Antibody design against the CI repressor from Acetobacter

The starting design is an antibody Fv that sits across loops and short helical stretches of the Acetobacter CI repressor.

Target: MKDAVLTEIMMLRGLNKAISEACGLSTAAVSQWRRVPKKHVEKVSVVTGRSAAELRPDLFPNPENIEEAA

Starting design: VH: QVQLLQSGAELVRPGSSVKISCKASGYTFIYYQMHWVKQRPGQGLEWIGQINPDKGFTHYNGNFRDKATLTADKSSSTAYMHLSSLTSEDSAVYFCAREDQEEGYLEYWGQGTLVTVSA VL: DIQMTQSPASLSVSVGETVTITCRASENIGKFLIWYQQKQGKSPQLLVYAASKLADGVPSRFSGSGSGTQYSLKINSLQSEDFGSYYCQHDRGWQQTFGAGTKLEIK

The two are predicted to dock like this:
Amino acid sequence: MKDAVLTEIMMLRGLNKAISEACGLSTAAVSQWRRVPKKHVEKVSVVTGRSAAELRPDLFPNPENIEEAA
Amino acid sequence: QVQLLQSGAELVRPGSSVKISCKASGYTFIYYQMHWVKQRPGQGLEWIGQINPDKGFTHYNGNFRDKATLTADKSSSTAYMHLSSLTSEDSAVYFCAREDQEEGYLEYWGQGTLVTVSA
Amino acid sequence: DIQMTQSPASLSVSVGETVTITCRASENIGKFLIWYQQKQGKSPQLLVYAASKLADGVPSRFSGSGSGTQYSLKINSLQSEDFGSYYCQHDRGWQQTFGAGTKLEIK
């Protein structure tokens, strides 16, 4: 079952194709995702305009949890 | 159930080449990246590279860019690694491993293929 | 490329002891840290992913922690089946690097 953010993305015309082209995957491969794969988060973020934290909050905590170096 | 079955041990001479296979079953081959990992006797794990069998795209550890070539055959669900210009430093066990689609970890591993480079 | 420094290289310990293995990354890798166990003569097996999430079937005596550049794998109340080698791995981006490994030996 697709997560909510991916479901919203897939409801928009042309985003599956744009994501598949950016990630170097077939549209079939992208269509069967349940969550955005962590290796593709950056490219999906650029294509969709959604932040990494929205796409994978488990891997990219919200902005107040992002620290400067040391 | 996911299985990765690798080709058998190879005994080869310096300067030659070898091609190792990794036959996948129990899942849709083109939906998952395949990785290759080297382990010399008594040594740690060394990442060689990965291939996307869907479109054939590859990423290599720079140390292996002139040593290893990764390919995949969608019709047989088989990944291949070709090692060229073999030296004794290439004597190792080589593993294929499937990347988890969502989390990227290597959960399913082949049994390993021993390559021995000997005069 | 991001370098992984794993320590210690080896440990001799007894069943029932608590063990901590560490990995340091040369730059921030966030939660992109994975731990594997490898028993002699076998393929590696996943233990922990996303720095702290236990893989299915892994006993709760294993735990992962850390963020940024410092990470640990802890084994509470070591069992005889836990002896073997342990590797960390970063998977930030398209490059991947294993730590050099920690050999965990009896006594």
């Amino acid at each position: 079952m697709k997560d909510a953010v991916l479901t919203e993305i897939m409801m928009l015309r042309g985003l599956n194709k744009a994501i598949s082209e950016a990630c170097g995957l077939s549209t079939a491969a992208v269509s069967q995702w349940r969550r955005v794969p962590k290796k593709h988060v950056e490219k999906v973020s650029v294509v969709t305009g959604r932040s990494a934290a929205e796409l994978r909050p488990d891997l990219f905590p919200n902005p107040e949890n992002i620290e400067e170096a040391a | 159930q996911v299985q990765l079955l690798q080709s058998g041990a190879e005994l080869v001479r310096p300067g030659s080449s070898v091609k190792i296979s990794c036959k996948a079953s129990g899942y849709t081959f083109i939906y998952y990246q395949m990785h290759w990992v080297k382990q010399r006797p008594g040594q740690g794990l060394e990442w060689i590279g990965q291939i996307n069998p869907d479109k054939g795209f590859t990423h290599y550890n720079g140390n292996f860019r002139d040593k290893a070539t990764l390919t995949a055959d969608k019709s047989s669900s088989t990944a291949y690694m070709h090692l060229s210009s073999l030296t004794s430093e290439d004597s190792a066990v080589y593993f294929c491993a499937r990347e988890d689609q969502e989390e990227g970890y290597l959960e399913y591993w082949g049994q390993g293929t021993l390559v021995t480079v000997s005069a | 490329d991001i370098q992984m420094t794993q320590s210690p290289a080896s440990l001799s310990v007894s069943v029932g002891e608590t063990v901590t293995i560490t990995c340091r990354a040369s730059e921030n890798i966030g939660k992109f840290l994975i731990w594997y166990q490898q028993k002699q003569g076998k393929s590696p097996q996943l233990l922990v992913y996303a720095a702290s999430k236990l893989a299915d079937g892994v006993p709760s005596r294993f735990s992962g922690s850390g963020s940024g550049t410092q990470y640990s794998l802890k084994i509470n109340s070591l069992q005889s089946e836990d002896f073997g080698s342990y590797y960390c791995q970063h998977d930030r981006g398209w490059q991947q690097t294993f730590g050099a490994g920690t050999k965990l030996e009896i006594k």

Numbering is sequential along each chain. Heavy-chain CDR-H3 faces the target's basic R35, K38, K39 and R56, while CDR-H1 and CDR-H2 reach the stretch from target G24 to Q32. The light chain meets target K38 to H40 and D58 to F60. All structures and binding effects here are inferred by computation, and none has been measured. Each step is compared with the current lead, initially the starting design.

1. Q: What do light-chain F32L in CDR-L1 and D91A in CDR-L3 do? A: The modelled interaction gets much weaker, and no reliable pose emerges. In the lead, light-chain F32 rests against target K38, L59 and F60, and light-chain D91 forms a salt bridge with K38. Removing both ring and charge probably leaves that lysine poorly held.

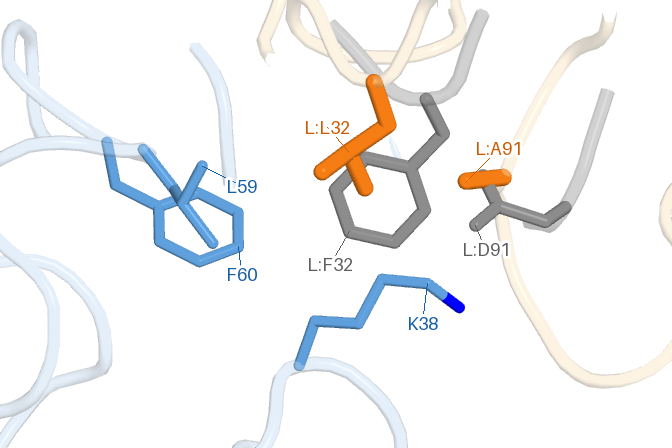
Light-chain F32L and D91A are shown with old side chains in gray, new ones in orange, and target K38, L59 and F60 in blue. In every panel, a dashed line is a polar contact in that particular model; some don't hold up in repeat predictions, and the text doesn't count them.

2. Q: How do heavy-chain Y31Q and E102S fare with light-chain D91E? A: The variant is far inferior by the score and cannot be placed with confidence. Heavy-chain Y31 normally covers target A29 and Q32, and heavy-chain E102 pairs with target R35. Glutamine lacks the ring, serine lacks the charge, and the longer light-chain acid may fit target K38 less well.

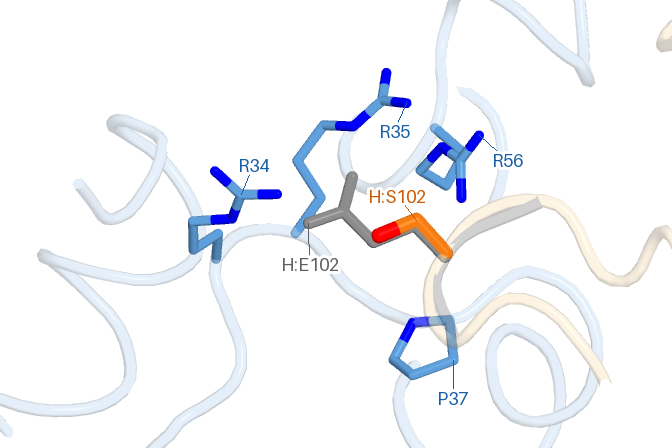
Heavy-chain E102S is laid onto the lead's pose beside target R34, R35, P37 and R56.

3. Q: What follows from heavy-chain Y31P and E99D plus light-chain F32M? A: The modelled interaction becomes far weaker, leaving the pose uncertain. Two aromatic side chains leave the interface together. Heavy-chain E99 also forms a salt bridge with target K39 in the lead, which a shorter aspartate may struggle to reach.

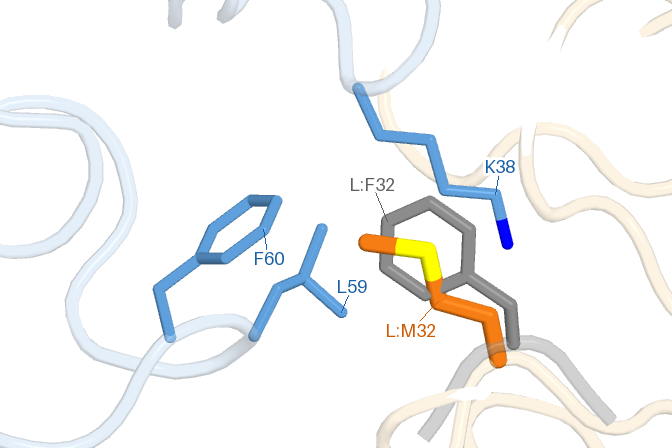
Light-chain F32M is overlaid on the lead's pose near target K38, L59 and F60.

4. Q: What about heavy-chain N52L in CDR-H2 with light-chain K31D in CDR-L1? A: By the score this pair is far inferior, with no dependable pose. Heavy-chain N52 hydrogen-bonds to the backbone of target G24, and light-chain K31 to that of target D58. A leucine side chain cannot make such a bond, and the new aspartate may repel target D58.

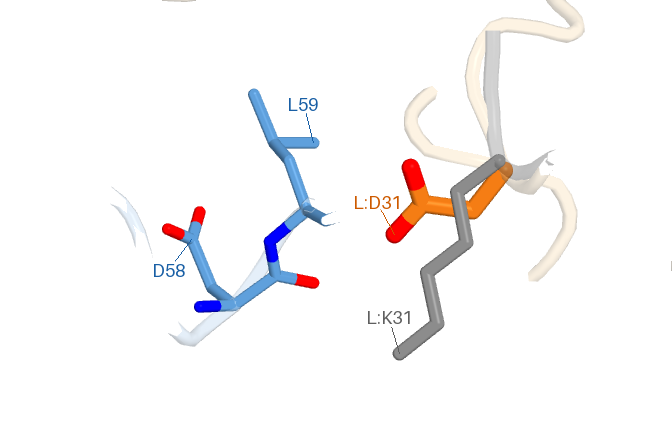
Light-chain K31D is laid onto the lead's pose beside target D58 and L59.

5. Q: How does the design respond to heavy-chain H35W and E102D with light-chain K31V? A: Its modelled interaction gets much weaker, and its placement is unresolved. Heavy-chain H35 only grazes target K39, and tryptophan may be too bulky there. Valine cannot keep the lysine's hydrogen bond to target D58, while aspartate shortens the acid facing target R35. The three effects cannot be separated here.

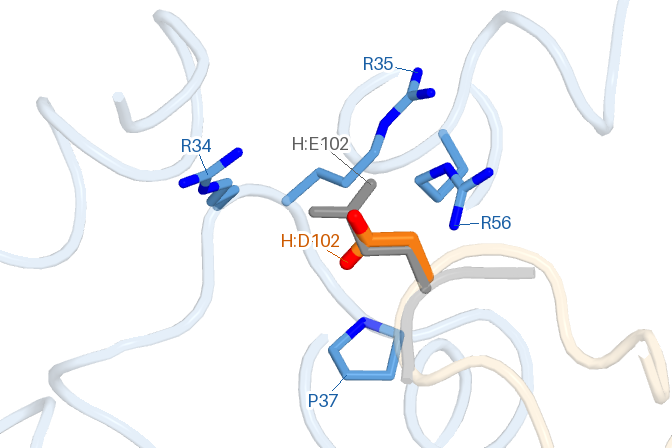
Heavy-chain E102D appears with target R34, R35, P37 and R56.

6. Q: What happens with heavy-chain E102L and E103R, both in CDR-H3? A: The result is far inferior by the score and has no trustworthy pose. Both glutamates form salt bridges with target R35 in the lead, and heavy-chain E103 also pairs with target R56. A hydrophobic residue and a positive one probably suit these arginines poorly.

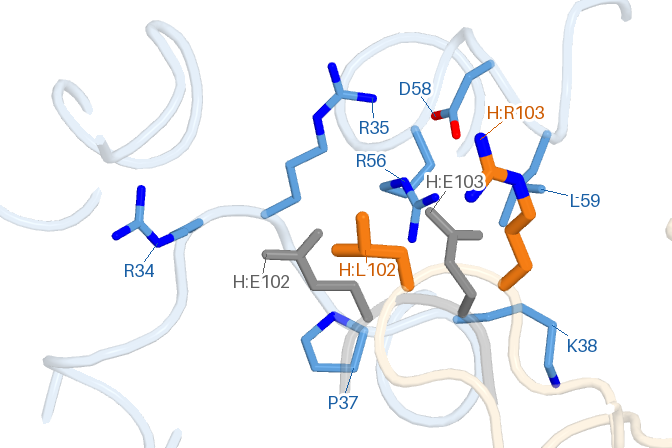
Heavy-chain E102L and E103R are shown among target R35, K38, R56 and D58.

7. Q: How do heavy-chain K55I and E103D compare with the current lead? A: The modelled interaction gets weaker. Heavy-chain K55 lies against target G24 and L25, whereas isoleucine keeps only G24. The new aspartate retains the salt bridge to target R56 but loses the one to R35. Elsewhere, heavy-chain Q50 loses its hydrogen bond to target K39, and light-chain F32 its contact with target L59.

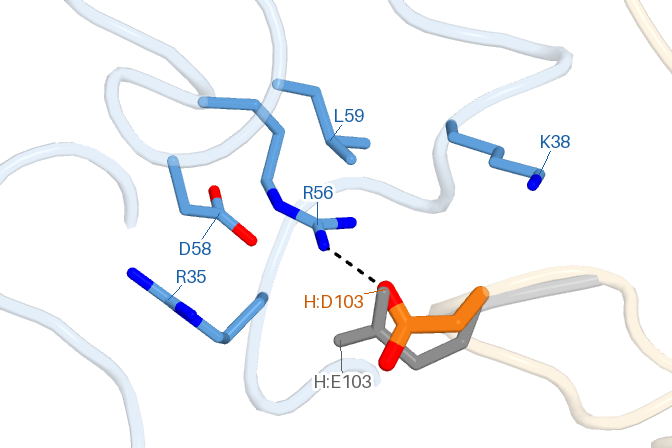
Heavy-chain E103D appears with target R35, K38, R56, D58 and L59.

8. Q: What is the effect of heavy-chain Y31P and H35D, both in CDR-H1? A: The variant is inferior by the score. Neither new residue touches the target steadily, so the tyrosine's packing against target A29 and Q32 goes unreplaced. Heavy-chain Q101 also lets go of target Q32 and W33, suggesting that the ring helps organize this edge of the interface.

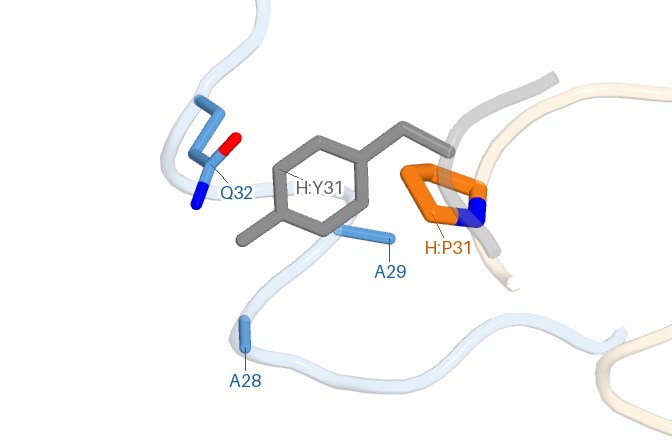
Heavy-chain Y31P is shown beside target A28, A29 and Q32.

9. Q: Where do heavy-chain H35W, Q101H and E102I leave the design? A: It is far inferior by the score, and no pose is convincing. Histidine may not reproduce the glutamine's hydrogen bond to target Q32 or its fit against W33. Isoleucine cannot form a salt bridge with target R35, and the tryptophan may again crowd its surroundings.

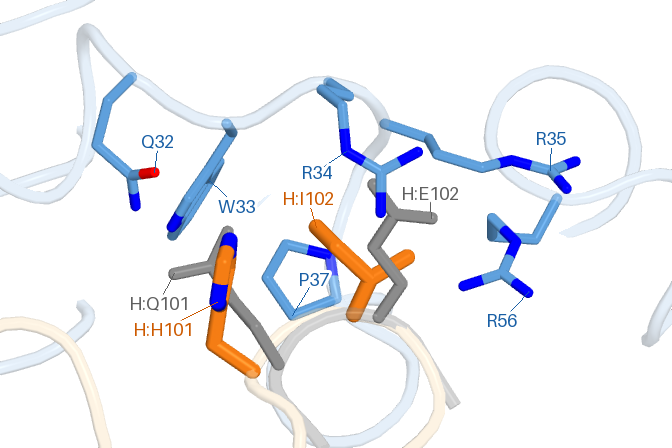
Heavy-chain E102I and Q101H appear with target Q32, W33, R35 and R56.

10. Q: What comes of heavy-chain Y31L with light-chain F32N? A: The modelled interaction gets far weaker, without a reliable pose. Leucine stays hydrophobic but lacks the flat face that tyrosine offers target A29 and Q32. Small, polar asparagine is probably a poor substitute for phenylalanine against target L59 and F60.

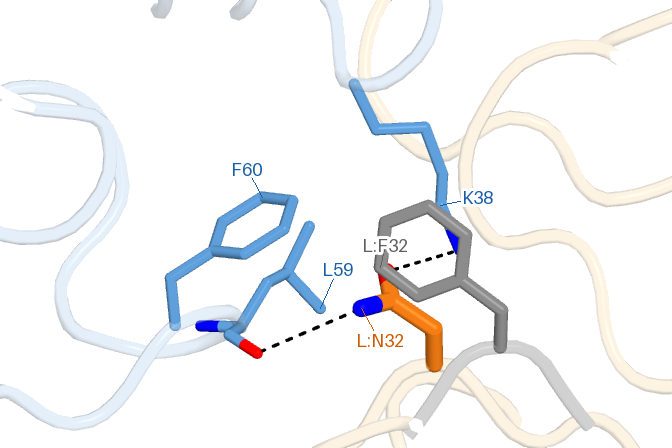
Light-chain F32N is shown with target K38, L59 and F60.

11. Q: How do heavy-chain D54N in CDR-H2 and G104R in CDR-H3 fare? A: They are far inferior by the score, and the pose is uncertain. Heavy-chain D54 hydrogen-bonds to the side chain and backbone of target S26, which asparagine could partly imitate. Heavy-chain G104 just brushes target K38, so arginine there may bring both crowding and charge repulsion.

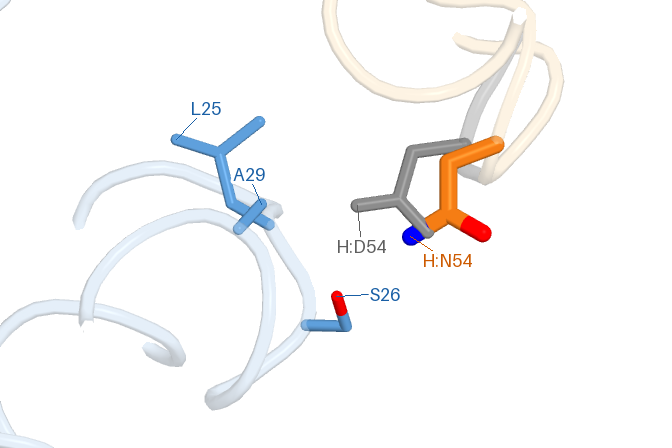
Heavy-chain D54N is overlaid on the lead's pose near target L25, S26 and A29.

12. Q: What do heavy-chain Q33E in CDR-H1 and E103D in CDR-H3 do? A: The modelled interaction gets stronger, and both mutations pass into the current lead. Where glutamine hardly reaches target K39, heavy-chain E33 lies against it and forms a salt bridge. Heavy-chain D103 this time keeps both bridges, to target R35 and R56. Heavy-chain Q50 loses its bond to target K39, heavy-chain K55 its contact with target G24, and light-chain F32 its contact with target L59. The new charge pair plausibly outweighs these losses, though neither mutation is tested alone.

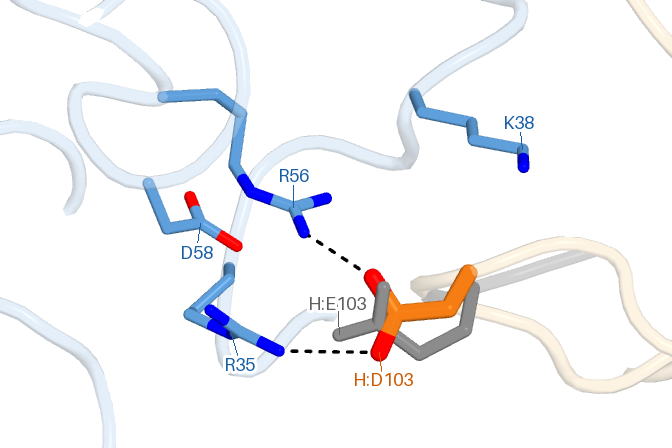
Heavy-chain E103D is shown among target R35, K38, R56 and D58.

13. Q: What about heavy-chain D103P with light-chain F32W? A: This variant is far inferior to the current lead by the score and cannot be confidently placed. Proline removes the acid facing target R35 and R56 and constrains a backbone that hydrogen-bonds to target K38. Tryptophan remains aromatic but may be too large beside target K38 and F60.

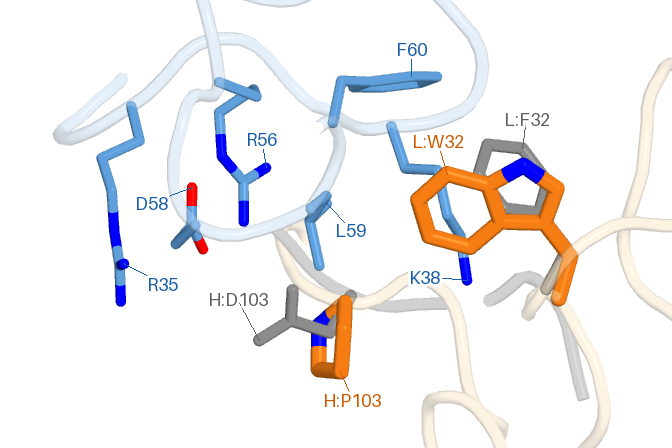
Light-chain F32W and heavy-chain D103P appear with target R35, K38, R56 and F60.

14. Q: What results from heavy-chain N52D and K55R with light-chain F32H? A: The modelled interaction gets weaker. Heavy-chain position 52, only loosely touching target G24 and L25 in the current lead, stays that way. Arginine trades packing against target L25 and S26 for a hydrogen bond to the L25 backbone, and histidine bonds to target K38 but gives up F60. The pose shifts, costing heavy-chain D54 its bond to the target S26 backbone, and light-chain K31 and K53 their links to target D58. The new bonds apparently do not compensate.

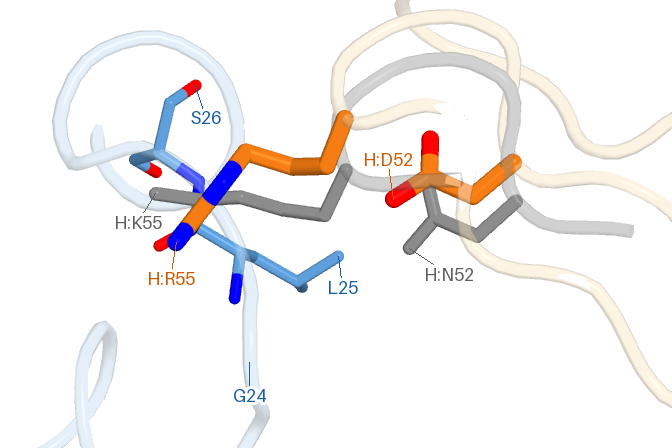
Heavy-chain K55R and N52D are shown beside target G24, L25 and S26.

15. Q: How do heavy-chain Y31F, D54E and E102D compare with the current lead? A: The variant is superior by the score, and all three mutations are kept. Phenylalanine adds target A28 to the existing contacts with A29 and Q32. Heavy-chain E54 bonds to the side chain of target S26 but no longer its backbone. Heavy-chain D102 still rests on target R35 and bonds through its backbone to target K38 and R56, yet both it and heavy-chain D103 lose their salt bridges to R35. Broader hydrophobic packing may help, but the contacts do not fully explain the gain.

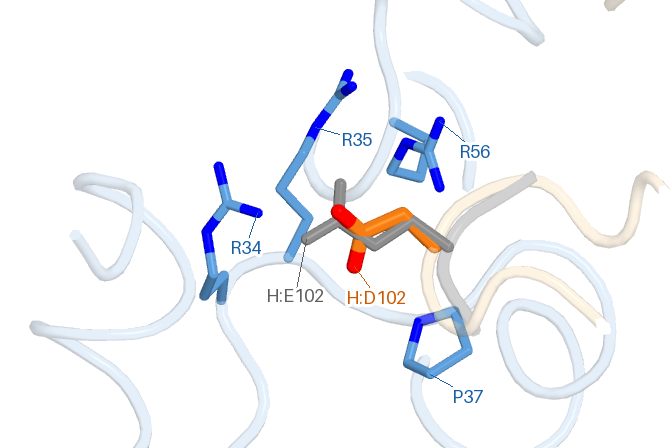
Heavy-chain E102D is shown beside target R34, R35, P37 and R56.

The best design overall carries heavy-chain Y31F, Q33E, D54E, E102D and E103D, with the light chain unchanged. It is far superior to the start by the score, and its interface is predicted with moderate confidence.

Final design: VH: QVQLLQSGAELVRPGSSVKISCKASGYTFIFYEMHWVKQRPGQGLEWIGQINPEKGFTHYNGNFRDKATLTADKSSSTAYMHLSSLTSEDSAVYFCAREDQDDGYLEYWGQGTLVTVSA VL: DIQMTQSPASLSVSVGETVTITCRASENIGKFLIWYQQKQGKSPQLLVYAASKLADGVPSRFSGSGSGTQYSLKINSLQSEDFGSYYCQHDRGWQQTFGAGTKLEIK

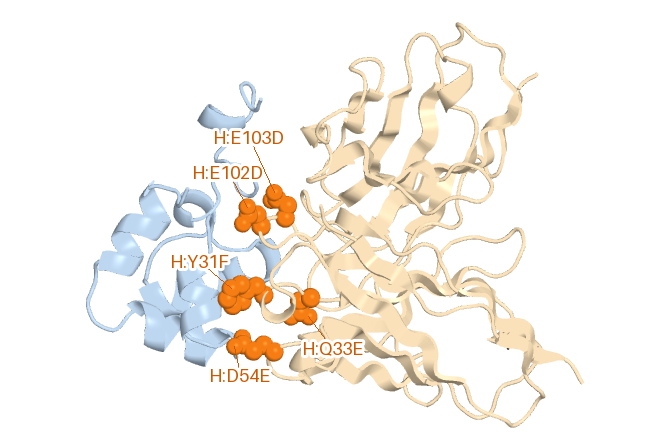
The whole final complex shows the target in pale blue, the binder in pale orange, and side chains that differ from the start as orange spheres.

The predictions favor acids facing this target's basic patch: heavy-chain E33 and E99 at target K39, light-chain D91 at target K38, and heavy-chain D103 at target R56. Aspartate can serve at heavy-chain 102 and 103, although each of these mutations also appears in an inferior variant, so the accompanying changes matter. Salt bridges to target R35 seem dispensable, while the hydrogen bonds from the CDR-H3 backbone persist in every lead.

Around those charges, the favored design sets aromatic rings: heavy-chain F31 on target A28, A29 and Q32, light-chain F32 on target K38 and F60, and the untested light-chain W94 on target K39 and H40. Polar side chains complete the fit, with heavy-chain E54 at target S26, heavy-chain Q101 at target Q32, and light-chain K53 at target D58.

The predictions disfavor variants that remove the acids at heavy-chain 102 or 103, drop the ring at heavy-chain 31, replace light-chain K31 or F32, or put bulky residues at heavy-chain 35 or 104. Because every step combines mutations, these preferences are inferences about each position.